User: My target is a bacterial ATP-dependent helicase, possibly just one domain: MILAAEKALKDTKEQIKIQQRQARLATNLDEQHEVQKQIQKLEKQQRRQRQDIFQVEDSIIEKRNALIDSLEQRLSQKTESSQLFTISWEVM

My starting antibody Fv has these heavy and light chains: VH: EVQLVESGGGLVQPGGSLRLSCAASGFTFSYYYMSWVRQAPGKGLEWVANIDPDSDLIYYLDSLKGRFTISRDNAKNSLYLQMNSLRAEDTAVYYCAREGYSDDPGLDPWGQGTLVTVSS VL: DIQMTQSPSSLSASVGDRVTITCRASQGDSSYLAWYQQKPGKAPKLLLYAASNLASGVPSRFSGSGSGTDFTLTISSLQPEDFATYYCQQNFFYPWTFGQGTKVEIK

This is the structural model for those sequences.
């Protein structure tokens, strides 16, 4: 579900912001290194979550475009048929 | 064709301000992180800032924080860089670049760049 | 900040030569390293990402290897269009940082 995926993405971004605050508070190189590793891990997760959302949206667009193309083909065939003789499974 | 076209560069005095624009086309702009990268004349590349698709996550080169502001308008397929309190060392060609679609952010493509000159 | 050091800073080579450029990070334990090619007056072009993955449209004579702190770009047989400046970039720790560049010139 897109809404659940968007909530998960938002939660991941909030975790990144928490780690950014920890980076500003770091007092030595070891602490700073660990916080940067956490930020990179969360950034990778966030980008994957966004990519998954994008793939779902793209699939929906493709299905809609295919339906539109199918409908246009049927309308074109009906126009050709009605020019000579009107027969359709629908009421004409 | 994926295209990025920068504009807004020019000559400005120290302490002045300038706003750069980057117009995107040929891809779904709202899905991508975008970056600014600069190159002083005859020098190497320096990453300036990036911004996530929703303008929630924004990172800057530390020395520029507070002076430069990255922003985007997804309805206009446009990326911006507001540059304030400009200094001579900010003189550079400024490129906008798209970060990779996957979780591995190589910069591809880049725009042609726009020259900013900070001089008296 | 992570410093990226390229070696050599410049080199002269002939068409057909095998060219190797190295890039060393001051710290890191990942393969989040990109390589770019830049010709005079042009924007940089992505060659490799994640150390070894070839970007779309990049000839197979370009290859990359390495992880952690030591990375290599190799051009197996140098072509006339390969004379350019090459940059590495780490994209693991913010801020992202570039190497100082390696200029590849005609011998």
């Amino acid at each position: 579900m897109i809404l659940a995926a968007e909530k998960a993405l938002k939660d991941t971004k909030e975790q990144i912001k928490i780690q950014q605050r920890q980076a500003r508070l770091a007092t030595n190189l070891d602490e700073q290194h660990e916080v940067q590793k956490q930020i990179q891990k969360l950034e990778k997760q966030q980008r994957r979550q966004r990519q998954d959302i994008f793939q779902v949206e793209d699939s929906i667009i493709e299905k809609r475009n295919a339906l539109i193309d199918s409908l246009e083909q049927r309308l074109s065939q009906k126009t050709e048929s009605s020019q000579l003789f009107t027969i359709s499974w629908e009421v004409m | 064709e994926v295209q990025l076209v920068e504009s807004g560069g020019g000559l400005v005095q120290p302490g002045g301000s300038l706003r750069l624009s980057c117009a995107a086309s040929g891809f779904t702009f709202s899905y991508y992180y975008m970056s600014w990268v600069r190159q002083a004349p005859g020098k190497g590349l320096e990453w300036v800032a990036n911004i996530d698709p929703d303008s929630d996550l924004i990172y800057y080169l530390d020395s520029l924080k507070g002076r430069f502001t990255i922003s985007r308008d997804n309805a206009k397929n446009s990326l911006y860089l507001q540059m304030n309190s400009l200094r001579a060392e900010d003189t550079a060609v400024y490129y906008c670049a798209r970060e990779g679609y996957s979780d591995d952010p190589g910069l591809d493509p880049w725009g042609q760049g726009t020259l900013v000159t900070v001089s008296s | 900040d992570i410093q990226m050091t390229q070696s050599p800073s410049s080199l002269s080579a002939s068409v057909g030569d095998r060219v190797t450029i190295t890039c060393r990070a001051s710290q890191g334990d990942s393969s989040y390293l990109a390589w770019y090619q830049q010709k005079p007056g042009k924007a940089p072009k992505l060659l490799l990402y994640a150390a070894s993955n070839l970007a779309s449209g990049v000839p197979s004579r370009f290859s990359g290897s390495g992880s952690g702190t030591d990375f290599t770009l190799t051009i197996s047989s140098l072509q006339p269009e390969d004379f350019a400046t090459y940059y590495c970039q780490q994209n693991f720790f913010y801020p992202w940082t570039f190497g100082q560049g390696t200029k590849v010139e005609i011998k």

What is the site like?

Expert: It is helical, mixing basic Lys13, Lys17, Arg47 and Arg50 with acidic Glu43 and Glu57 and hydrophobic Ile16 and Phe54. Every structure and binding effect here is computed, not measured. Numbering is sequential along each chain; antibody residues are marked heavy or light, and the rest are the target's.

User: What do heavy Tyr33→Phe, heavy Leu57→Tyr and light Phe92→Val do?

Expert: Heavy Tyr33 hydrogen-bonds to Glu43 and Gln46 and rests against Arg47, heavy Leu57 touches Ile16 and Lys17, and light Phe92 meets Gln40. The variant ranks lower than the start, with no reliable pose to explain why.

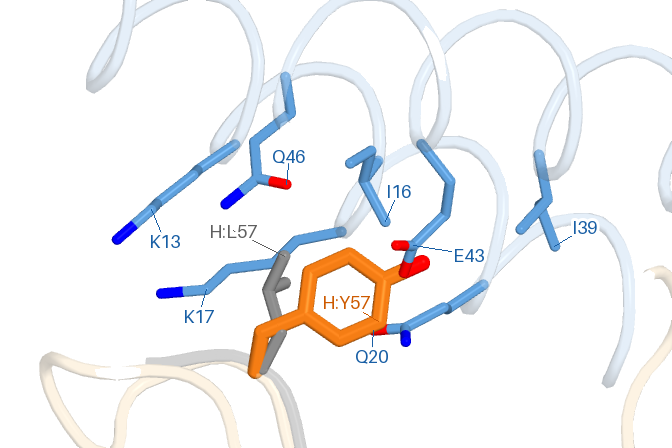
Heavy Leu57→Tyr near target Ile16 and Lys17, with the old side chain gray, the new orange and target residues blue. Throughout, dashed lines are the polar contacts of just the one model drawn; some don't hold up in repeat predictions, and the text doesn't count them.

User: And heavy Tyr31→Ile, heavy Tyr33→Trp and light Phe93→Ser?

Expert: Heavy Tyr31 touches Phe54 and hydrogen-bonds to Glu57, heavy Tyr33 bonds to Glu43 and Gln46, and light Phe93 touches Gln36 and Lys37. Computed binding holds level, so the start remains the current lead. The new heavy residues keep Phe54 and Arg47 contacts without those hydrogen bonds; light Ser93 bonds to Gln36, perhaps compensating.

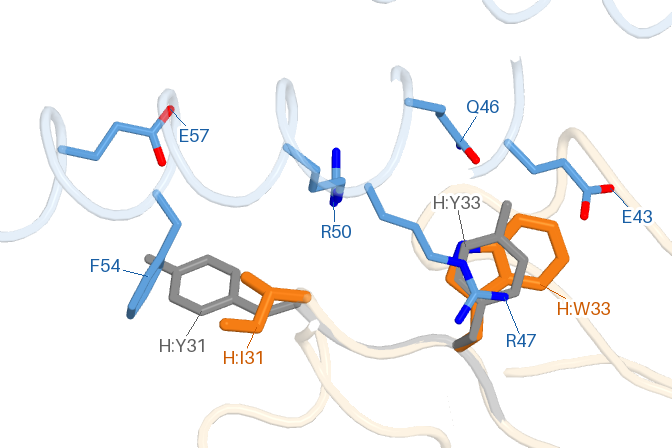
Heavy Tyr33→Trp and Tyr31→Ile beside target Arg47 and Phe54.

User: What about heavy Tyr31→Phe with heavy Asp56→Arg?

Expert: The tyrosine contacts Phe54 and Glu57, and the aspartate salt-bridges Lys13. The calculation disfavors the pair. No dependable pose emerges, so repulsion between arginine and Lys13 is only a guess.

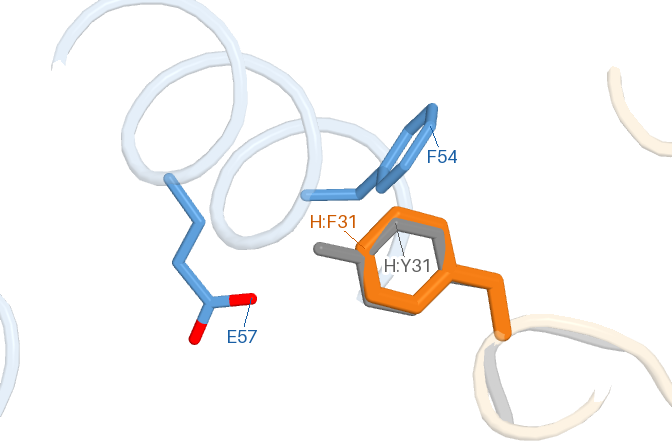
Heavy Tyr31→Phe beside target Phe54 and Glu57.

User: Heavy Leu57→Thr, light Gln27→Lys and light Phe93→Asn?

Expert: The leucine touches Ile16 and Lys17, the glutamine hydrogen-bonds to His33, and the phenylalanine meets Gln36 and Lys37. This round ranks about equal and is not kept. The antibody sits differently: heavy Thr57 grazes Lys44, light Lys27 pairs with Asp58, and light Asn93 bonds to Gln51.

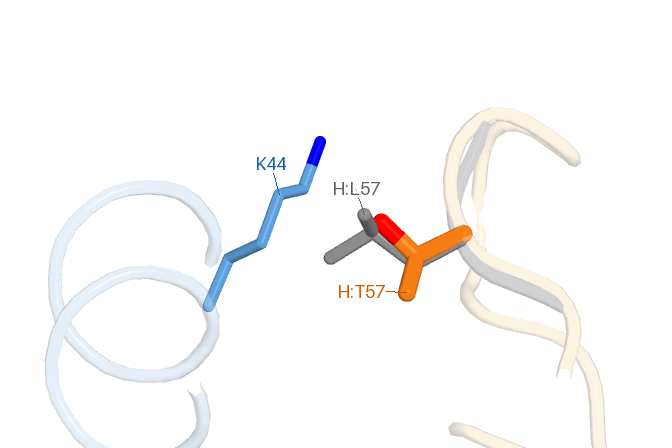
Heavy Leu57→Thr near target Lys44.

User: How do heavy Asp52→Tyr and heavy Pro53→Arg fare?

Expert: The aspartate salt-bridges Lys13 and Arg50, and the proline lies against Arg50. The variant is predicted to bind more weakly. Its placement is uncertain, but removing an acid and adding a base plausibly suits this positive patch poorly.

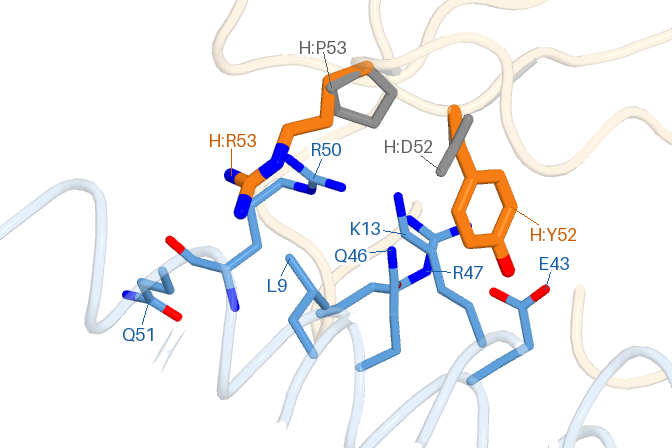
Heavy Asp52→Tyr and Pro53→Arg near target Lys13 and Arg50.

User: And heavy Asn50→Asp, Asp56→Tyr and Leu57→Tyr?

Expert: Heavy Asn50 grazes Arg47, heavy Asp56 pairs with Lys13, and heavy Leu57 touches Ile16 and Lys17. This scores below the current lead. Two neighboring tyrosines may crowd the loop, though no trustworthy structure shows it.

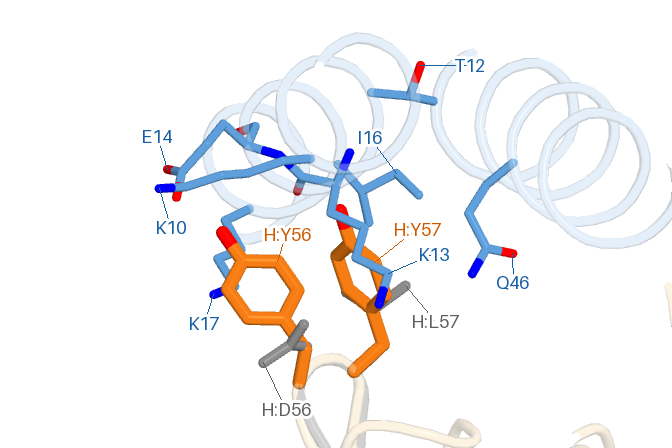
Heavy Leu57→Tyr and Asp56→Tyr near target Lys13, Ile16 and Lys17.

User: What of heavy Tyr31→Ile with heavy Tyr33→Asn?

Expert: The first tyrosine contacts Phe54 and Glu57, the second Glu43, Gln46 and Arg47. Computed binding goes down, and the pose is unresolved. The same isoleucine is tolerated alongside heavy Trp33 and light Ser93, which casts suspicion on the asparagine without isolating it.

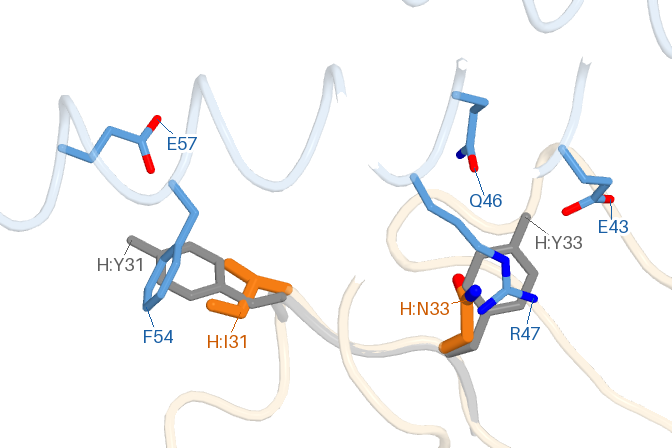
Heavy Tyr31→Ile and Tyr33→Asn near target Glu43, Gln46 and Phe54.

User: Heavy Asp56→Ile, Asp103→Glu and Pro105→Arg?

Expert: Heavy Asp56 pairs with Lys13, heavy Asp103 touches Lys44 and pairs with Arg48, and heavy Pro105 brushes Arg47. The ranking hardly moves, so the start stays. In a shifted pose, the isoleucine touches Lys10 and Lys13, the glutamate meets Arg47, and the arginine finds no lasting partner. A new bridge from heavy Glu99 to Arg50 may offset lost ones.

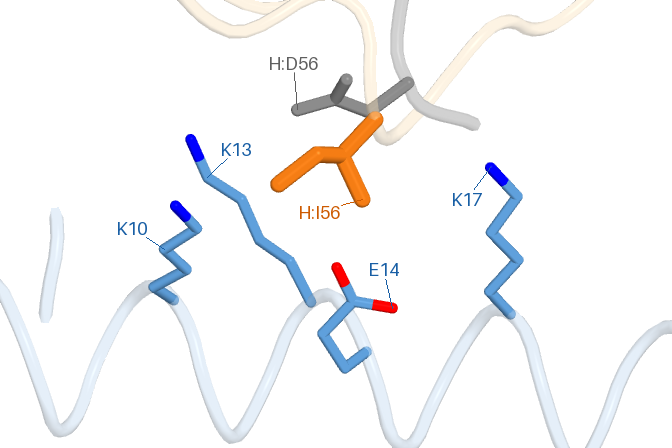
Heavy Asp56→Ile beside target Lys10 and Lys13.

User: How about heavy Tyr31→Asn, Asp56→Thr and Leu57→Phe?

Expert: The originals contact Phe54 and Glu57, Lys13, and Ile16 and Lys17, respectively. Predicted binding is about unchanged, and nothing carries forward. The asparagine still touches Phe54, the threonine skims Lys17, and the phenylalanine spreads across Lys13, Ile16, Lys17, Gln20 and Gln46. Broader packing may balance lost bridges to Lys13.

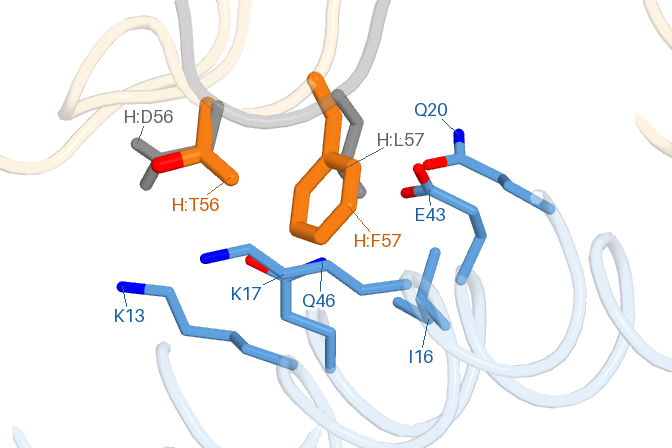
Heavy Leu57→Phe and Asp56→Thr near target Lys13, Ile16 and Lys17.

User: And heavy Tyr31→Arg, Tyr33→Glu and Pro53→Ala?

Expert: Heavy Tyr31 contacts Phe54 and Glu57, heavy Tyr33 meets Glu43, Gln46 and Arg47, and heavy Pro53 touches Arg50. The set ranks lower. Glutamate might repel Glu43, but without a credible pose no single substitution can be blamed.

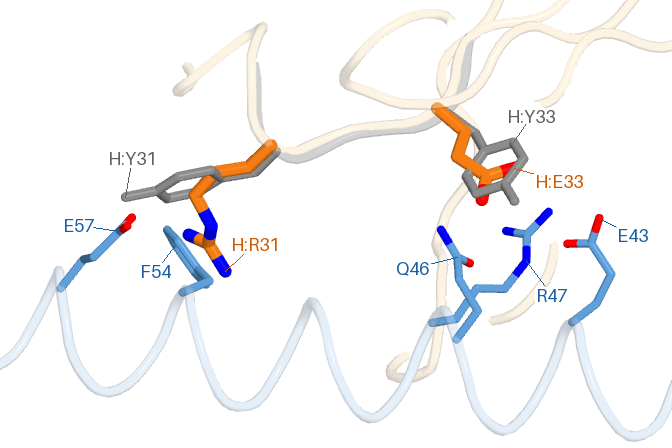
Heavy Tyr33→Glu and Tyr31→Arg near target Glu43, Phe54 and Glu57.

User: What do heavy Tyr33→Lys and heavy Tyr101→Ile do?

Expert: The first tyrosine contacts Glu43, Gln46 and Arg47; the second lies against Gln51 and Phe54. The pair is favored by the calculation and becomes the current lead. Heavy Lys33 salt-bridges Glu43, bonds to Gln46 and leans on Arg50 despite their like charges. Heavy Ile101 retains both contacts, so a ring seems unnecessary there. The new bridge may help, though neither substitution is tested alone.

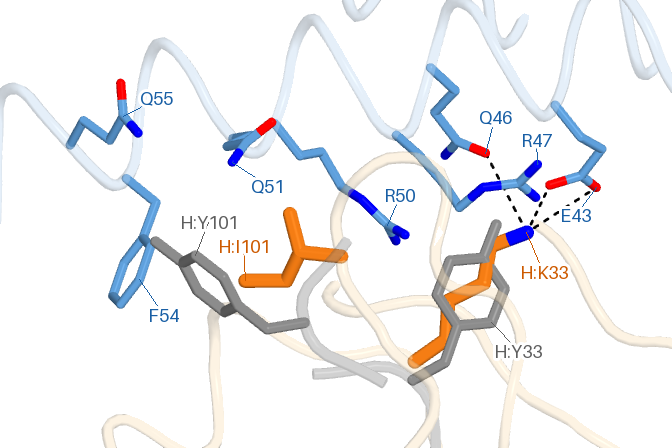
Heavy Tyr101→Ile and Tyr33→Lys near target Glu43, Arg50, Gln51 and Phe54.

User: Heavy Gly100→Lys, heavy Pro105→Gly and light Ser30→Asp?

Expert: In the current lead, the glycine grazes Arg47, the proline rests against it, and the serine hydrogen-bonds to Gln40. Computed binding goes down. The pose shifts: heavy Lys100 bridges Asp58 and Glu62, heavy Gly105 has no stable contact, and light Asp30 only brushes Lys44. The new bridges apparently fail to repay losses, including the one between light Asp29 and Lys37.

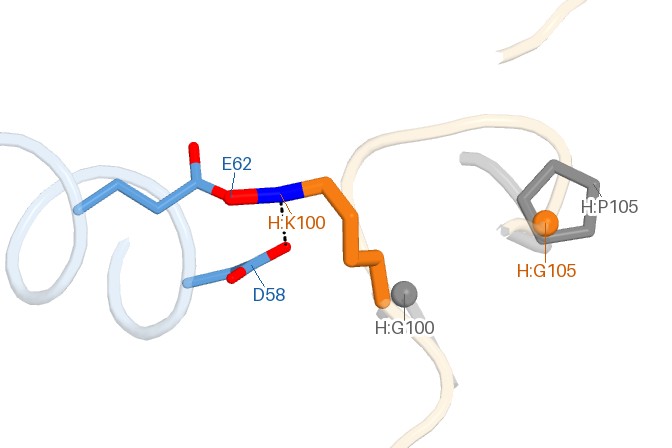
Heavy Gly100→Lys and Pro105→Gly with target Asp58 and Glu62.

User: What about heavy Tyr31→Arg, heavy Ser102→Ala and light Phe93→Gln?

Expert: The tyrosine contacts Phe54 and Glu57, the serine touches Gln51 and bonds to Arg47 through its backbone, and the phenylalanine meets Gln36 and Lys37. This variant is predicted to bind more tightly, and all three carry forward. Heavy Arg31 keeps Phe54 while salt-bridging Glu57 and Asp58, heavy Ala102 preserves the serine's contacts, and light Gln93 touches Gln36 and bonds to Gln40. Charge pairing probably contributes, but the same arginine ranks lower with heavy Glu33 and heavy Ala53, so context seems to matter.

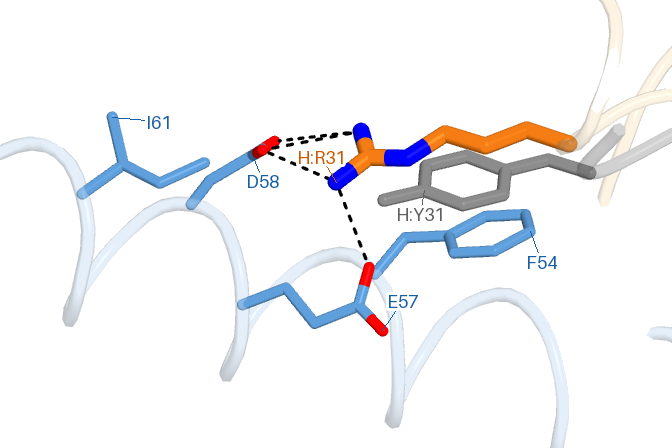
Heavy Tyr31→Arg beside target Phe54, Glu57 and Asp58.

User: And heavy Glu99→Val, Pro105→Thr and Gly106→Ser?

Expert: The proline just skims Arg47, and the others have no persistent target contact. The variant scores above the current lead and replaces it. Heavy Thr105 settles against Arg47, while the valine and serine find no steady partner. Heavy Arg31 gains backbone-mediated hydrogen bonds to Arg50 and Phe54, although several salt bridges disappear, including that of heavy Lys33 with Glu43. Loop reshaping is a possible cause; the contacts alone don't settle it.

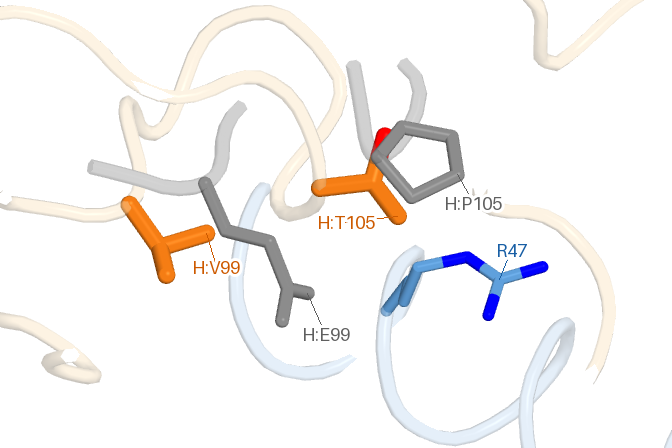
Heavy Pro105→Thr and Glu99→Val near target Arg47.

User: How do heavy Asp56→Glu and heavy Asp103→Tyr fare?

Expert: Heavy Asp56 now touches Lys13 and salt-bridges Lys17, while heavy Asp103 grazes Arg47 and Gln51. The pair ranks far lower. The glutamate keeps the Lys17 bridge but lies near Glu14, and the tyrosine makes no lasting contact. Repulsion may contribute, as may heavy Tyr32 leaving Phe54 and heavy Ala102 losing a backbone bond to Gln51.

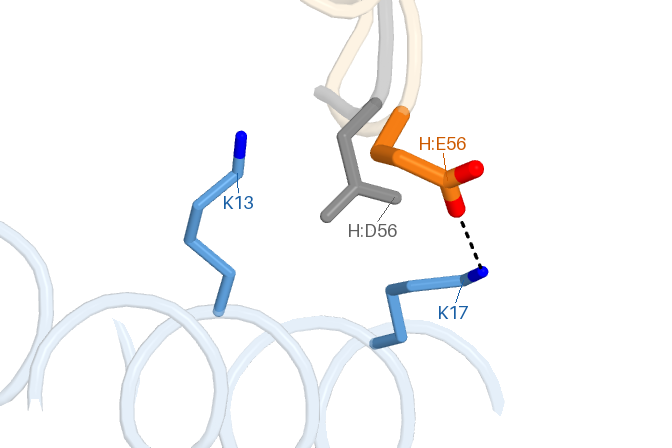
Heavy Asp56→Glu beside target Lys13 and Lys17.

User: Which design ranks highest overall?

Expert: It carries heavy Tyr31→Arg, Tyr33→Lys, Glu99→Val, Tyr101→Ile, Ser102→Ala, Pro105→Thr and Gly106→Ser, plus light Phe93→Gln. It ranks far higher than the start, with a confidently predicted interface.

Its sequence is: VH: EVQLVESGGGLVQPGGSLRLSCAASGFTFSRYKMSWVRQAPGKGLEWVANIDPDSDLIYYLDSLKGRFTISRDNAKNSLYLQMNSLRAEDTAVYYCARVGIADDTSLDPWGQGTLVTVSS VL: DIQMTQSPSSLSASVGDRVTITCRASQGDSSYLAWYQQKPGKAPKLLLYAASNLASGVPSRFSGSGSGTDFTLTISSLQPEDFATYYCQQNFQYPWTFGQGTKVEIK

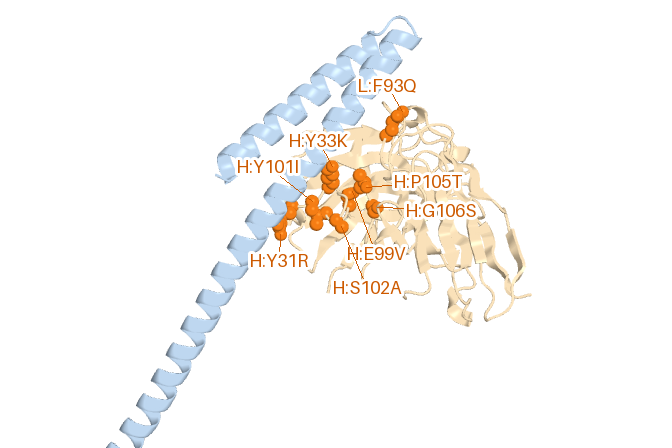
The whole final complex, with the target pale blue, the antibody pale orange and substituted side chains as orange spheres.

User: What does this target want from a binder?

Expert: The predictions favor an interface carried mostly by the heavy chain, though every substitution is judged in combination. They favor arginine at heavy 31 for Phe54, Glu57 and Asp58, and lysine at heavy 33 reaching Gln46. Aspartates at heavy 52, 54, 56 and 104 match Lys13, Lys17 and Arg50. Hydrophobic heavy Leu57 and heavy Ile101 cover Ile16 and Phe54, and small heavy Thr105 meets Arg47. Heavy Tyr59 and light Gln93 supply hydrogen bonds to Glu43 and Gln40.

The calculation disfavors combinations that put arginine at heavy 53 or 56 beside the basic patch, tyrosine at heavy 52 or 57, or phenylalanine, asparagine or glutamate at heavy 33. It most strongly disfavors heavy Glu56 together with heavy Tyr103.